Engineer: The target is a metallo-beta-lactamase domain-containing protein from a Nitrosopumilaceae archaeon.

Target sequence: MQNFSYIVEDESTQEVIIIDPSWDLEKLTKIINEQNLNPKYIVNTHWHDDHTRGNEDLAKELGVNIIQHKASHLKNDLTVSDGDSIKFGCSELAVYHTPGHSKDSICLVGDGKIFSGDTLFVGNCGRVDLPGGSSKELYHSLFDAIGNLDDNLVLYPGHDYGSSQTSTIGMEKQTNPVMQKTSEAEFVERMGG

Starting minibinder: LRRQRLYIIGANGNILLYMDVAADYSEVSYEIDEEGLTPEQLEKLKKKGEKMKKFLLKQREKQ

This is the structural model for those sequences.
């Protein structure tokens, strides 16, 4: 499992977004209280339980809405689509719809960062063999969406599955086996259909 | 200009690592929740935290 959750703060206003709250909600709320942060949204990169299990309790405690991609089949308060932005304080995160691991998978991009959920890991990618998974969709998400983003984006994945915990999009293009561009057919065969 | 501060929280068999990353990467710190860790687990987490901190601080040089 080895999940990451994130709190993204607009420094000018202290408004925050919470990405993929999982098990350790007391640490999340402790940070919010100690740093005097102003929570605005919970945002999920996709619907899987290990990225959403903290949603209900944390949203109730903080009094905030939950944002998910419109293809999510979980209960949520607001939806987003490809090309939308999520605004907080004077900051925003751009939404990229990146299906493949799940139909509702998104990446969130802003301020030199990409929060990739389970679409892209350091040195790997999300599995596509669960219900709603598609290697064909993942191919286009990796090469037509993520591959066109700024190489300097620092990668913040949903899980600590890599041999390194840190990378950039540019580094992943050079070293990640799944980011070595091939034909769609070759990629689909490599991912096991 | 960078304006988003980041807090990184590990959970569920992840390294119990909390990181505080300044928006401009001028300051990066981390804490490890040491409760229930063996000395070997703690040393492994400290090495990973230092490597991650070093990488993030280096992003400042790319501005």
């Amino acid at each position: 499992m080895q999940n990451f959750s994130y709190i993204v703060e607009d420094e000018s206003t202290q408004e925050v977004i919470i990405i993929d709250p999982s098990w350790d909600l007391e640490k999340l709320t402790k940070i919010i209280n100690e740093q005097n942060l102003n929570p605005k949204y919970i945002v999920n990169t996709h619907w899987h339980d290990d990225h959403t299990r903290g949603n209900e309790d944390l949203a109730k405690e903080l009094g905030v809405n939950i944002i998910q991609h419109k293809a999510s089949h979980l209960k949520n308060d607001l939806t987003v689509s490809d090309g939308d932005s999520i605004k907080f304080g004077c900051s925003e995160l751009a939404v990229y719809h990146t299906p493949g691991h799940s139909k509702d998978s998104i990446c969130l991009v802003g301020d030199g960062k990409i929060f990739s959920g389970d679409t892209l890991f350091v040195g790997n990618c999300g599995r596509v063999d669960l219900p709603g998974g598609s290697s064909k969709e993942l191919y286009h998400s990796l090469f037509d969406a993520i591959g066109n983003l700024d190489d300097n984006l620092v990668l913040y994945p949903g899980h600590d599955y890599g041999s390194s915990q840190t990378s950039t999009i540019g580094m992943e293009k050079q070293t990640n086996p799944v980011m070595q561009k091939t034909s769609e057919a070759e990629f689909v065969e490599r991912m096991g259909g | 200009l960078r304006r988003q501060r980041l807090y990184i929280i590990g959970a569920n068999g992840n390294i119990l690592l909390y990181m505080d990353v300044a928006a401009d990467y001028s300051e990066v710190s981390y804490e490890i929740d040491e409760e229930g860790l063996t000395p070997e687990q703690l040393e492994k987490l400290k090495k990973k935290g230092e490597k991650m901190k070093k990488f993030l601080l280096k992003q400042r040089e790319k501005q």

Analyst: All structures and binding effects here come from computation rather than measurement.

Engineer: What does L to Y at position 6, in the binder's first strand, do?

Analyst: Predicted affinity falls sharply. Leucine nestles against target Y6, K113, F115 and Y156. Tyrosine keeps K113 and reaches V8 but loses the aromatic partners, suggesting that its larger, polar ring fits poorly among them.

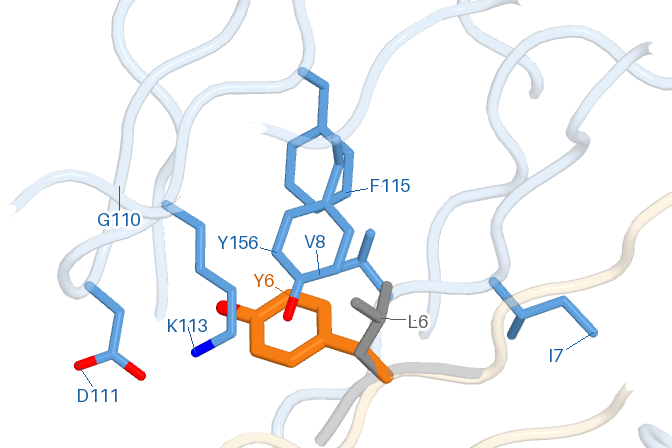
L to Y at position 6, with the old side chain gray, the new one orange and target residues, including V8, K113, F115 and Y156, blue. These views use one predicted model apiece and draw its polar contacts as dashes; only those that persist from model to model count as bonds in the text.

Engineer: And L to K at position 56, in the binder's helix?

Analyst: This candidate is predicted to bind much more weakly. Leucine rests against target Y156, whereas the lysine variant cannot be placed reliably. Putting a charge at a hydrophobic contact is a plausible cause.

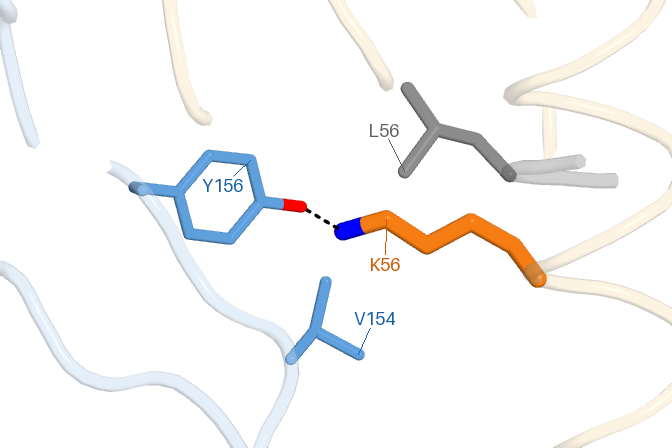
L to K at position 56, beside target V154 and Y156.

Engineer: What about K to E at position 44, in the same helix?

Analyst: Predicted affinity rises, and this becomes the running best. Neither side chain holds a steady contact with the target, although binder M52 now meets target F4. Reversing the charge may suit this acidic target, but the contacts offer no direct explanation.

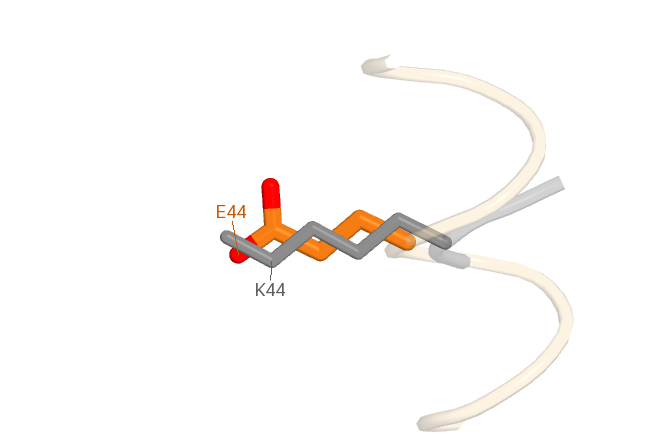
K to E at position 44, with no target residue close enough to show.

Engineer: With E44 carried forward, how does A to L at loop position 23 fare?

Analyst: Predicted affinity is essentially unchanged, so alanine stays. The side chain's contact moves from target E11 to D111. Binder R3 gains a salt bridge to target E11, while binder Q4 loses its packing against target V8, F88 and S91, so gains and losses may cancel.

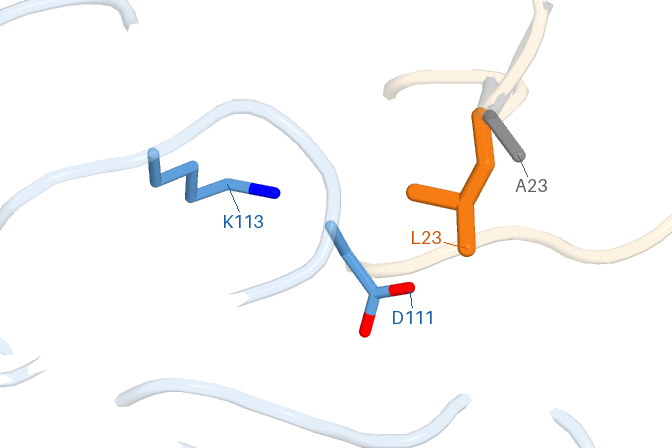
A to L at position 23 near target D111 and K113, with the old binder overlaid on the new pose.

Engineer: What happens with F to V at position 55, in the helix?

Analyst: The mutation is predicted to weaken binding. Phenylalanine spans target T166, S167 and M171, while valine reaches only T166. It remains hydrophobic but seems too short to cover the patch.

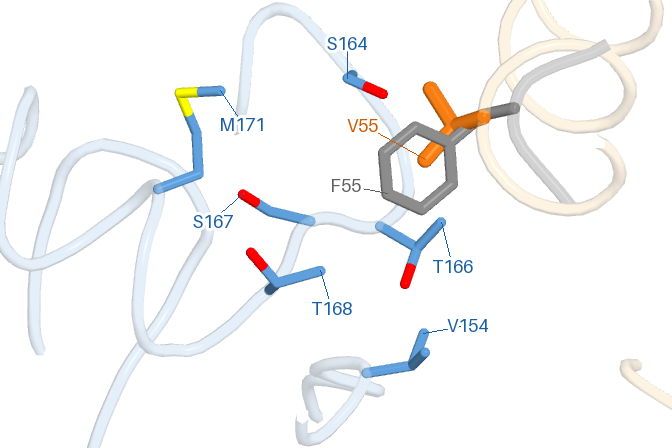
F to V at position 55, with target T166, S167 and M171.

Engineer: And F to N at position 55?

Analyst: Predicted affinity decreases steeply. Asparagine only grazes target Q165 and T166, giving up the ring's contacts with S167 and M171. Losing hydrophobic character as well as size probably explains why it fares worse than valine.

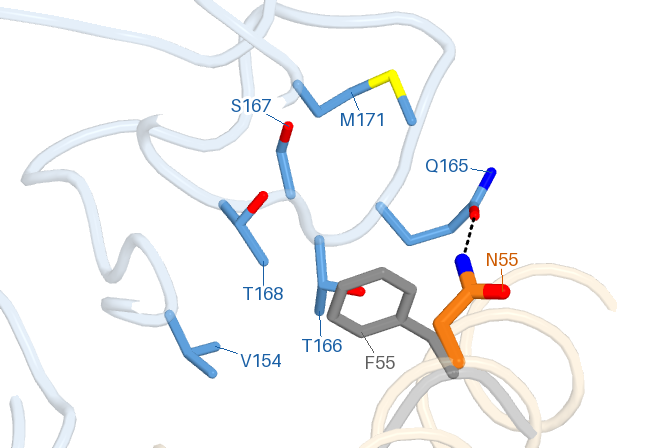
F to N at position 55, with target Q165, T166, S167 and M171.

Engineer: What does L to Y at position 6 do now that E44 is present?

Analyst: It is again predicted to weaken binding greatly. This time tyrosine lies against target Y156 and hydrogen-bonds to it, but loses leucine's contacts with target Y6, K113 and F115. Binder Q4 also loses its hold on target F88, S91 and E92. The new hydrogen bond apparently cannot replace a close fit.

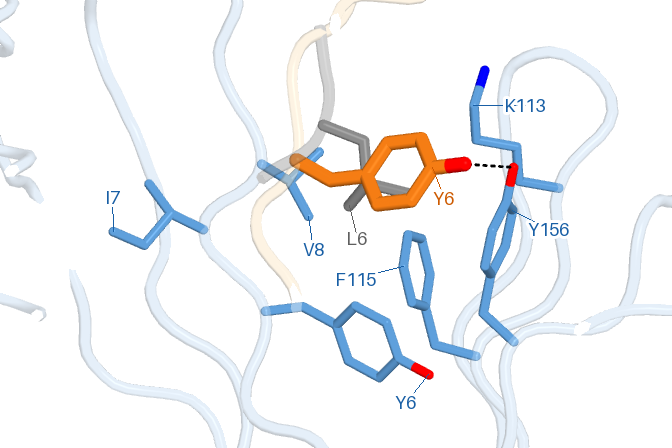
L to Y at position 6, among target Y6, K113, F115 and Y156.

Engineer: How about L to F at position 16, in the second strand?

Analyst: Predicted affinity falls. Leucine has no stable partner on the target, and phenylalanine reaches target D24. A nonpolar ring may be a poor neighbour for a carboxylate, which prefers water or hydrogen-bond donors.

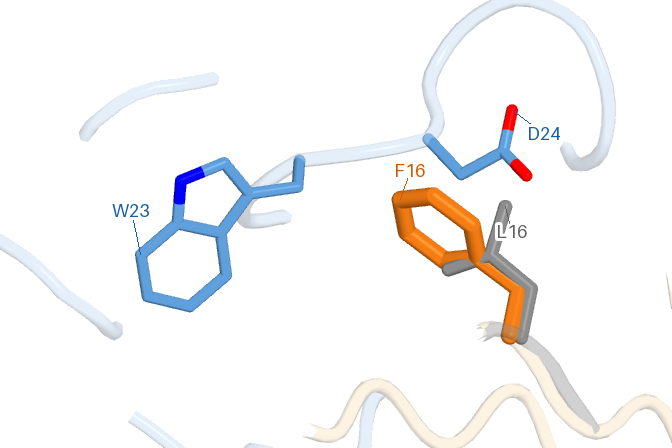
L to F at position 16, near target W23 and D24.

Engineer: What comes of A to G at position 23?

Analyst: The candidate is predicted to bind far more weakly. Alanine touches target E11, while glycine merely brushes target D111. Binder Q4 loses the same packing as it does with leucine here, so that alone cannot explain the result. Glycine may make the loop too flexible.

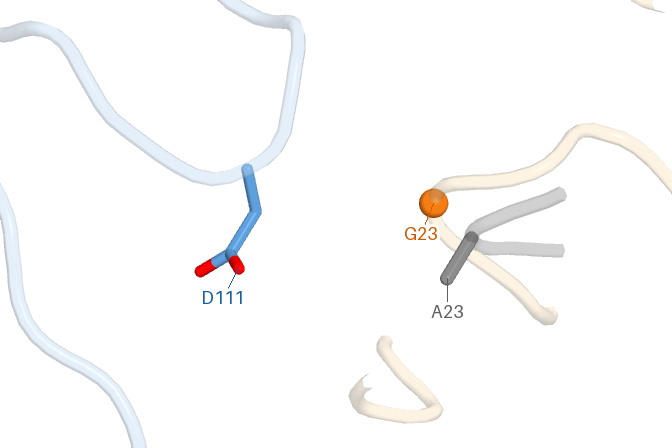
A to G at position 23 near target D111, with the old binder overlaid on the new pose.

Engineer: And I to F at position 9, in the first strand?

Analyst: This is predicted to strengthen binding, and F9 joins E44 in the running best. Like isoleucine, phenylalanine pairs its backbone with target S5 and sits against S5, I7, L28 and I31. The larger ring may fill this mostly hydrophobic site better. Elsewhere, binder I15 gains backbone hydrogen bonds to target D24 and K27, which could also contribute.

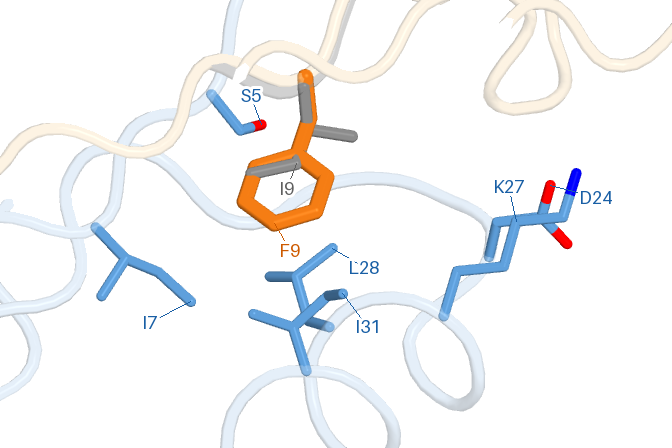
I to F at position 9, among target S5, I7, L28 and I31.

Engineer: From there, what does R to E at position 5, on the same strand, do?

Analyst: Predicted affinity falls a long way. Both residues pair with the backbone of target E9 and lie against that residue, but glutamate brings a negative charge close to another. Repulsion is the likely cause, and binder I15 also loses contact with target D24.

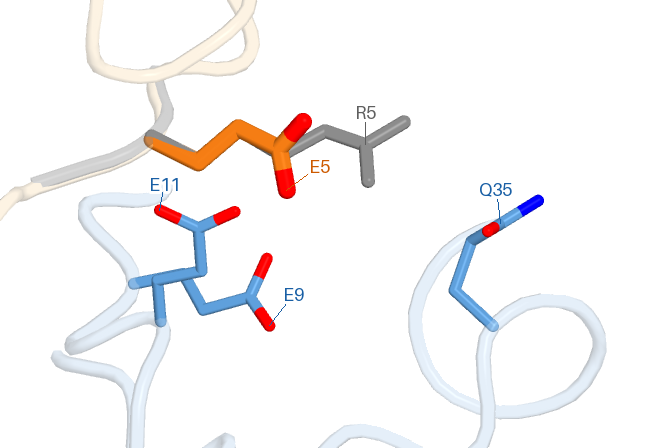
R to E at position 5, with target E9, E11 and Q35.

Engineer: What about A to V at position 23?

Analyst: There is a large decrease in predicted affinity. In the running best, alanine only skims target E11 and D111, whereas valine leans on target K113. Binder Q4 loses contacts with target V8, F88 and E92. Since the larger leucine is tolerated, valine's branching next to the backbone may be what disturbs the loop.

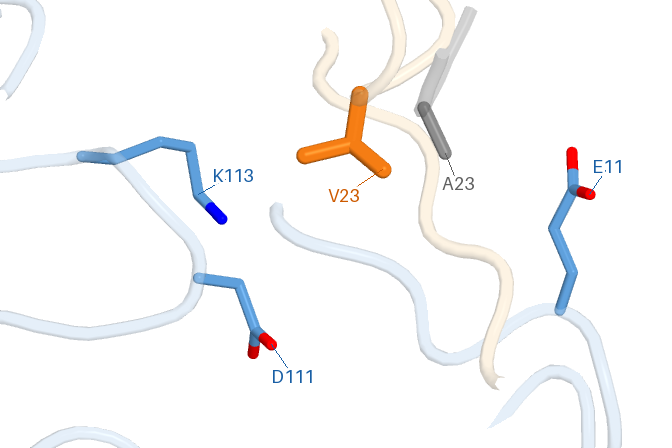
A to V at position 23, with target E11, D111 and K113.

Engineer: And A to V at position 11, in the first strand?

Analyst: The mutation is predicted to weaken binding severely. Valine keeps alanine's backbone pairing with target N3 and adds packing against N3 and W23, but binder I15 loses contacts with target D24 and K27. The extra bulk may push the adjoining binder loop out of place.

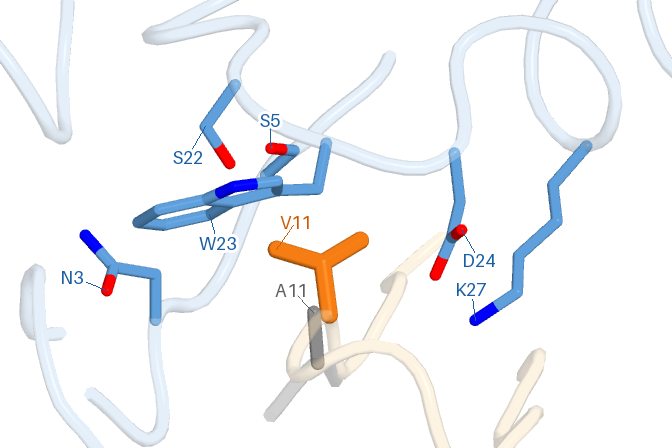
A to V at position 11, near target N3, W23, D24 and K27.

Engineer: How does K to E at position 51, in the helix, turn out?

Analyst: Predicted affinity holds about level, and the running best keeps lysine. That lysine has no lasting target contact, while glutamate meets target Q165 and hydrogen-bonds to its backbone. Binder M52 slips away from target F4, possibly offsetting the gain.

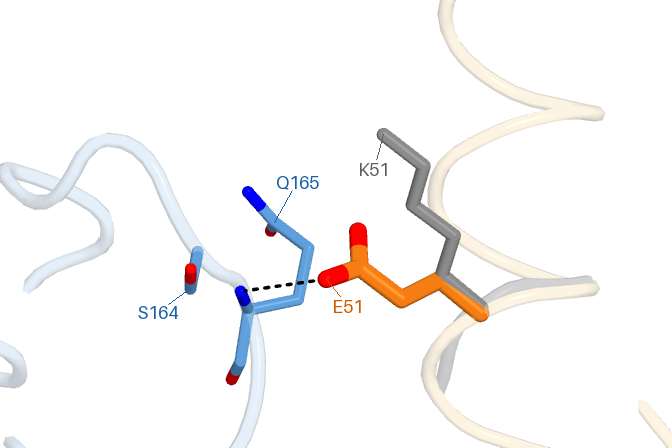
K to E at position 51, beside target S164 and Q165.

Engineer: What does L to M at position 56 do?

Analyst: Predicted affinity decreases. Both side chains touch target Y156, but elsewhere binder M52 leaves target F4, and binder I15 and D33 lose polar links to target K27. Leucine may seat the helix better than the flexible methionine or charged lysine, though the local contact does not show this.

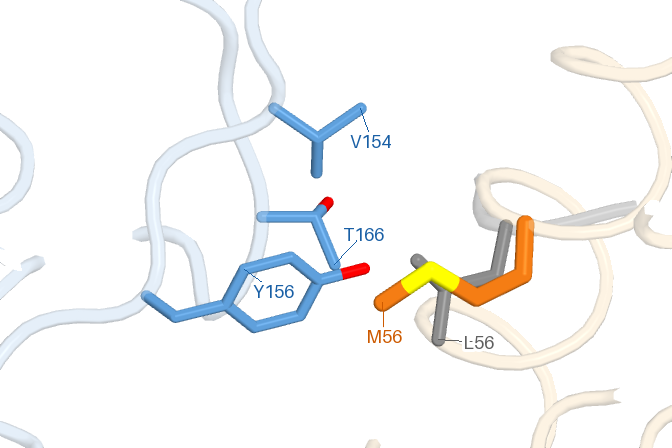
L to M at position 56, with target V154, Y156 and T166.

Engineer: And G to A at position 13, in the loop after the first strand?

Analyst: This candidate is predicted to bind more weakly. Glycine makes glancing contact with target W23, and alanine has no consistent partner. So small a loss explains little, but the turn may need backbone angles that glycine adopts more easily.

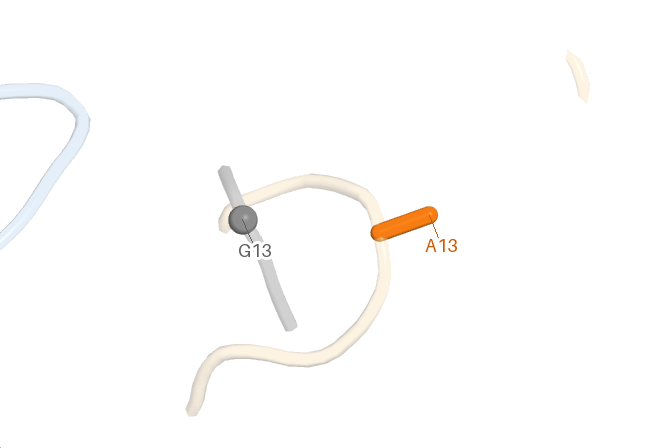
G to A at position 13, with the old binder overlaid on the new pose and no target residue close enough to show.

Engineer: Which design is best overall?

Analyst: The one combining K to E at position 44 with I to F at position 9. It is predicted to bind much more tightly than the start, with a confidently modelled interface.

Final sequence: LRRQRLYIFGANGNILLYMDVAADYSEVSYEIDEEGLTPEQLEELKKKGEKMKKFLLKQREKQ

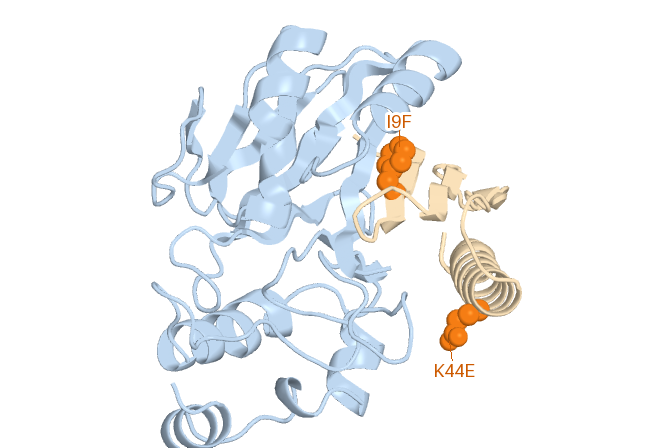
The final complex, with the target pale blue, the binder pale orange and the changed side chains, F9 and E44, as orange spheres.

Engineer: What does this target want from a binder?

Analyst: The predictions favor a binder strand whose backbone pairs through positions 5, 7, 9 and 11 with target E9, I7, S5 and N3. Along it, they prefer arginine to glutamate at 5, leucine at 6, an aromatic ring at 9 and a small residue at 11. Binder Q4, Y7 and I8 also contact the target broadly, though no candidate varies them.

On the helix, they favor a large hydrophobic side chain at 55 over target T166, S167 and M171, leucine at 56 against target Y156, and glutamate over lysine at 44. In the loops, glycine suits 13, and alanine or leucine suits 23.

They argue against a negative charge beside target E9, tyrosine at binder position 6, extra bulk at 11 or 13, phenylalanine at 16, glycine or valine at 23, smaller residues at 55, and lysine or methionine at 56. An added contact alone is a poor guide to predicted affinity, because it may come at the expense of the fit elsewhere.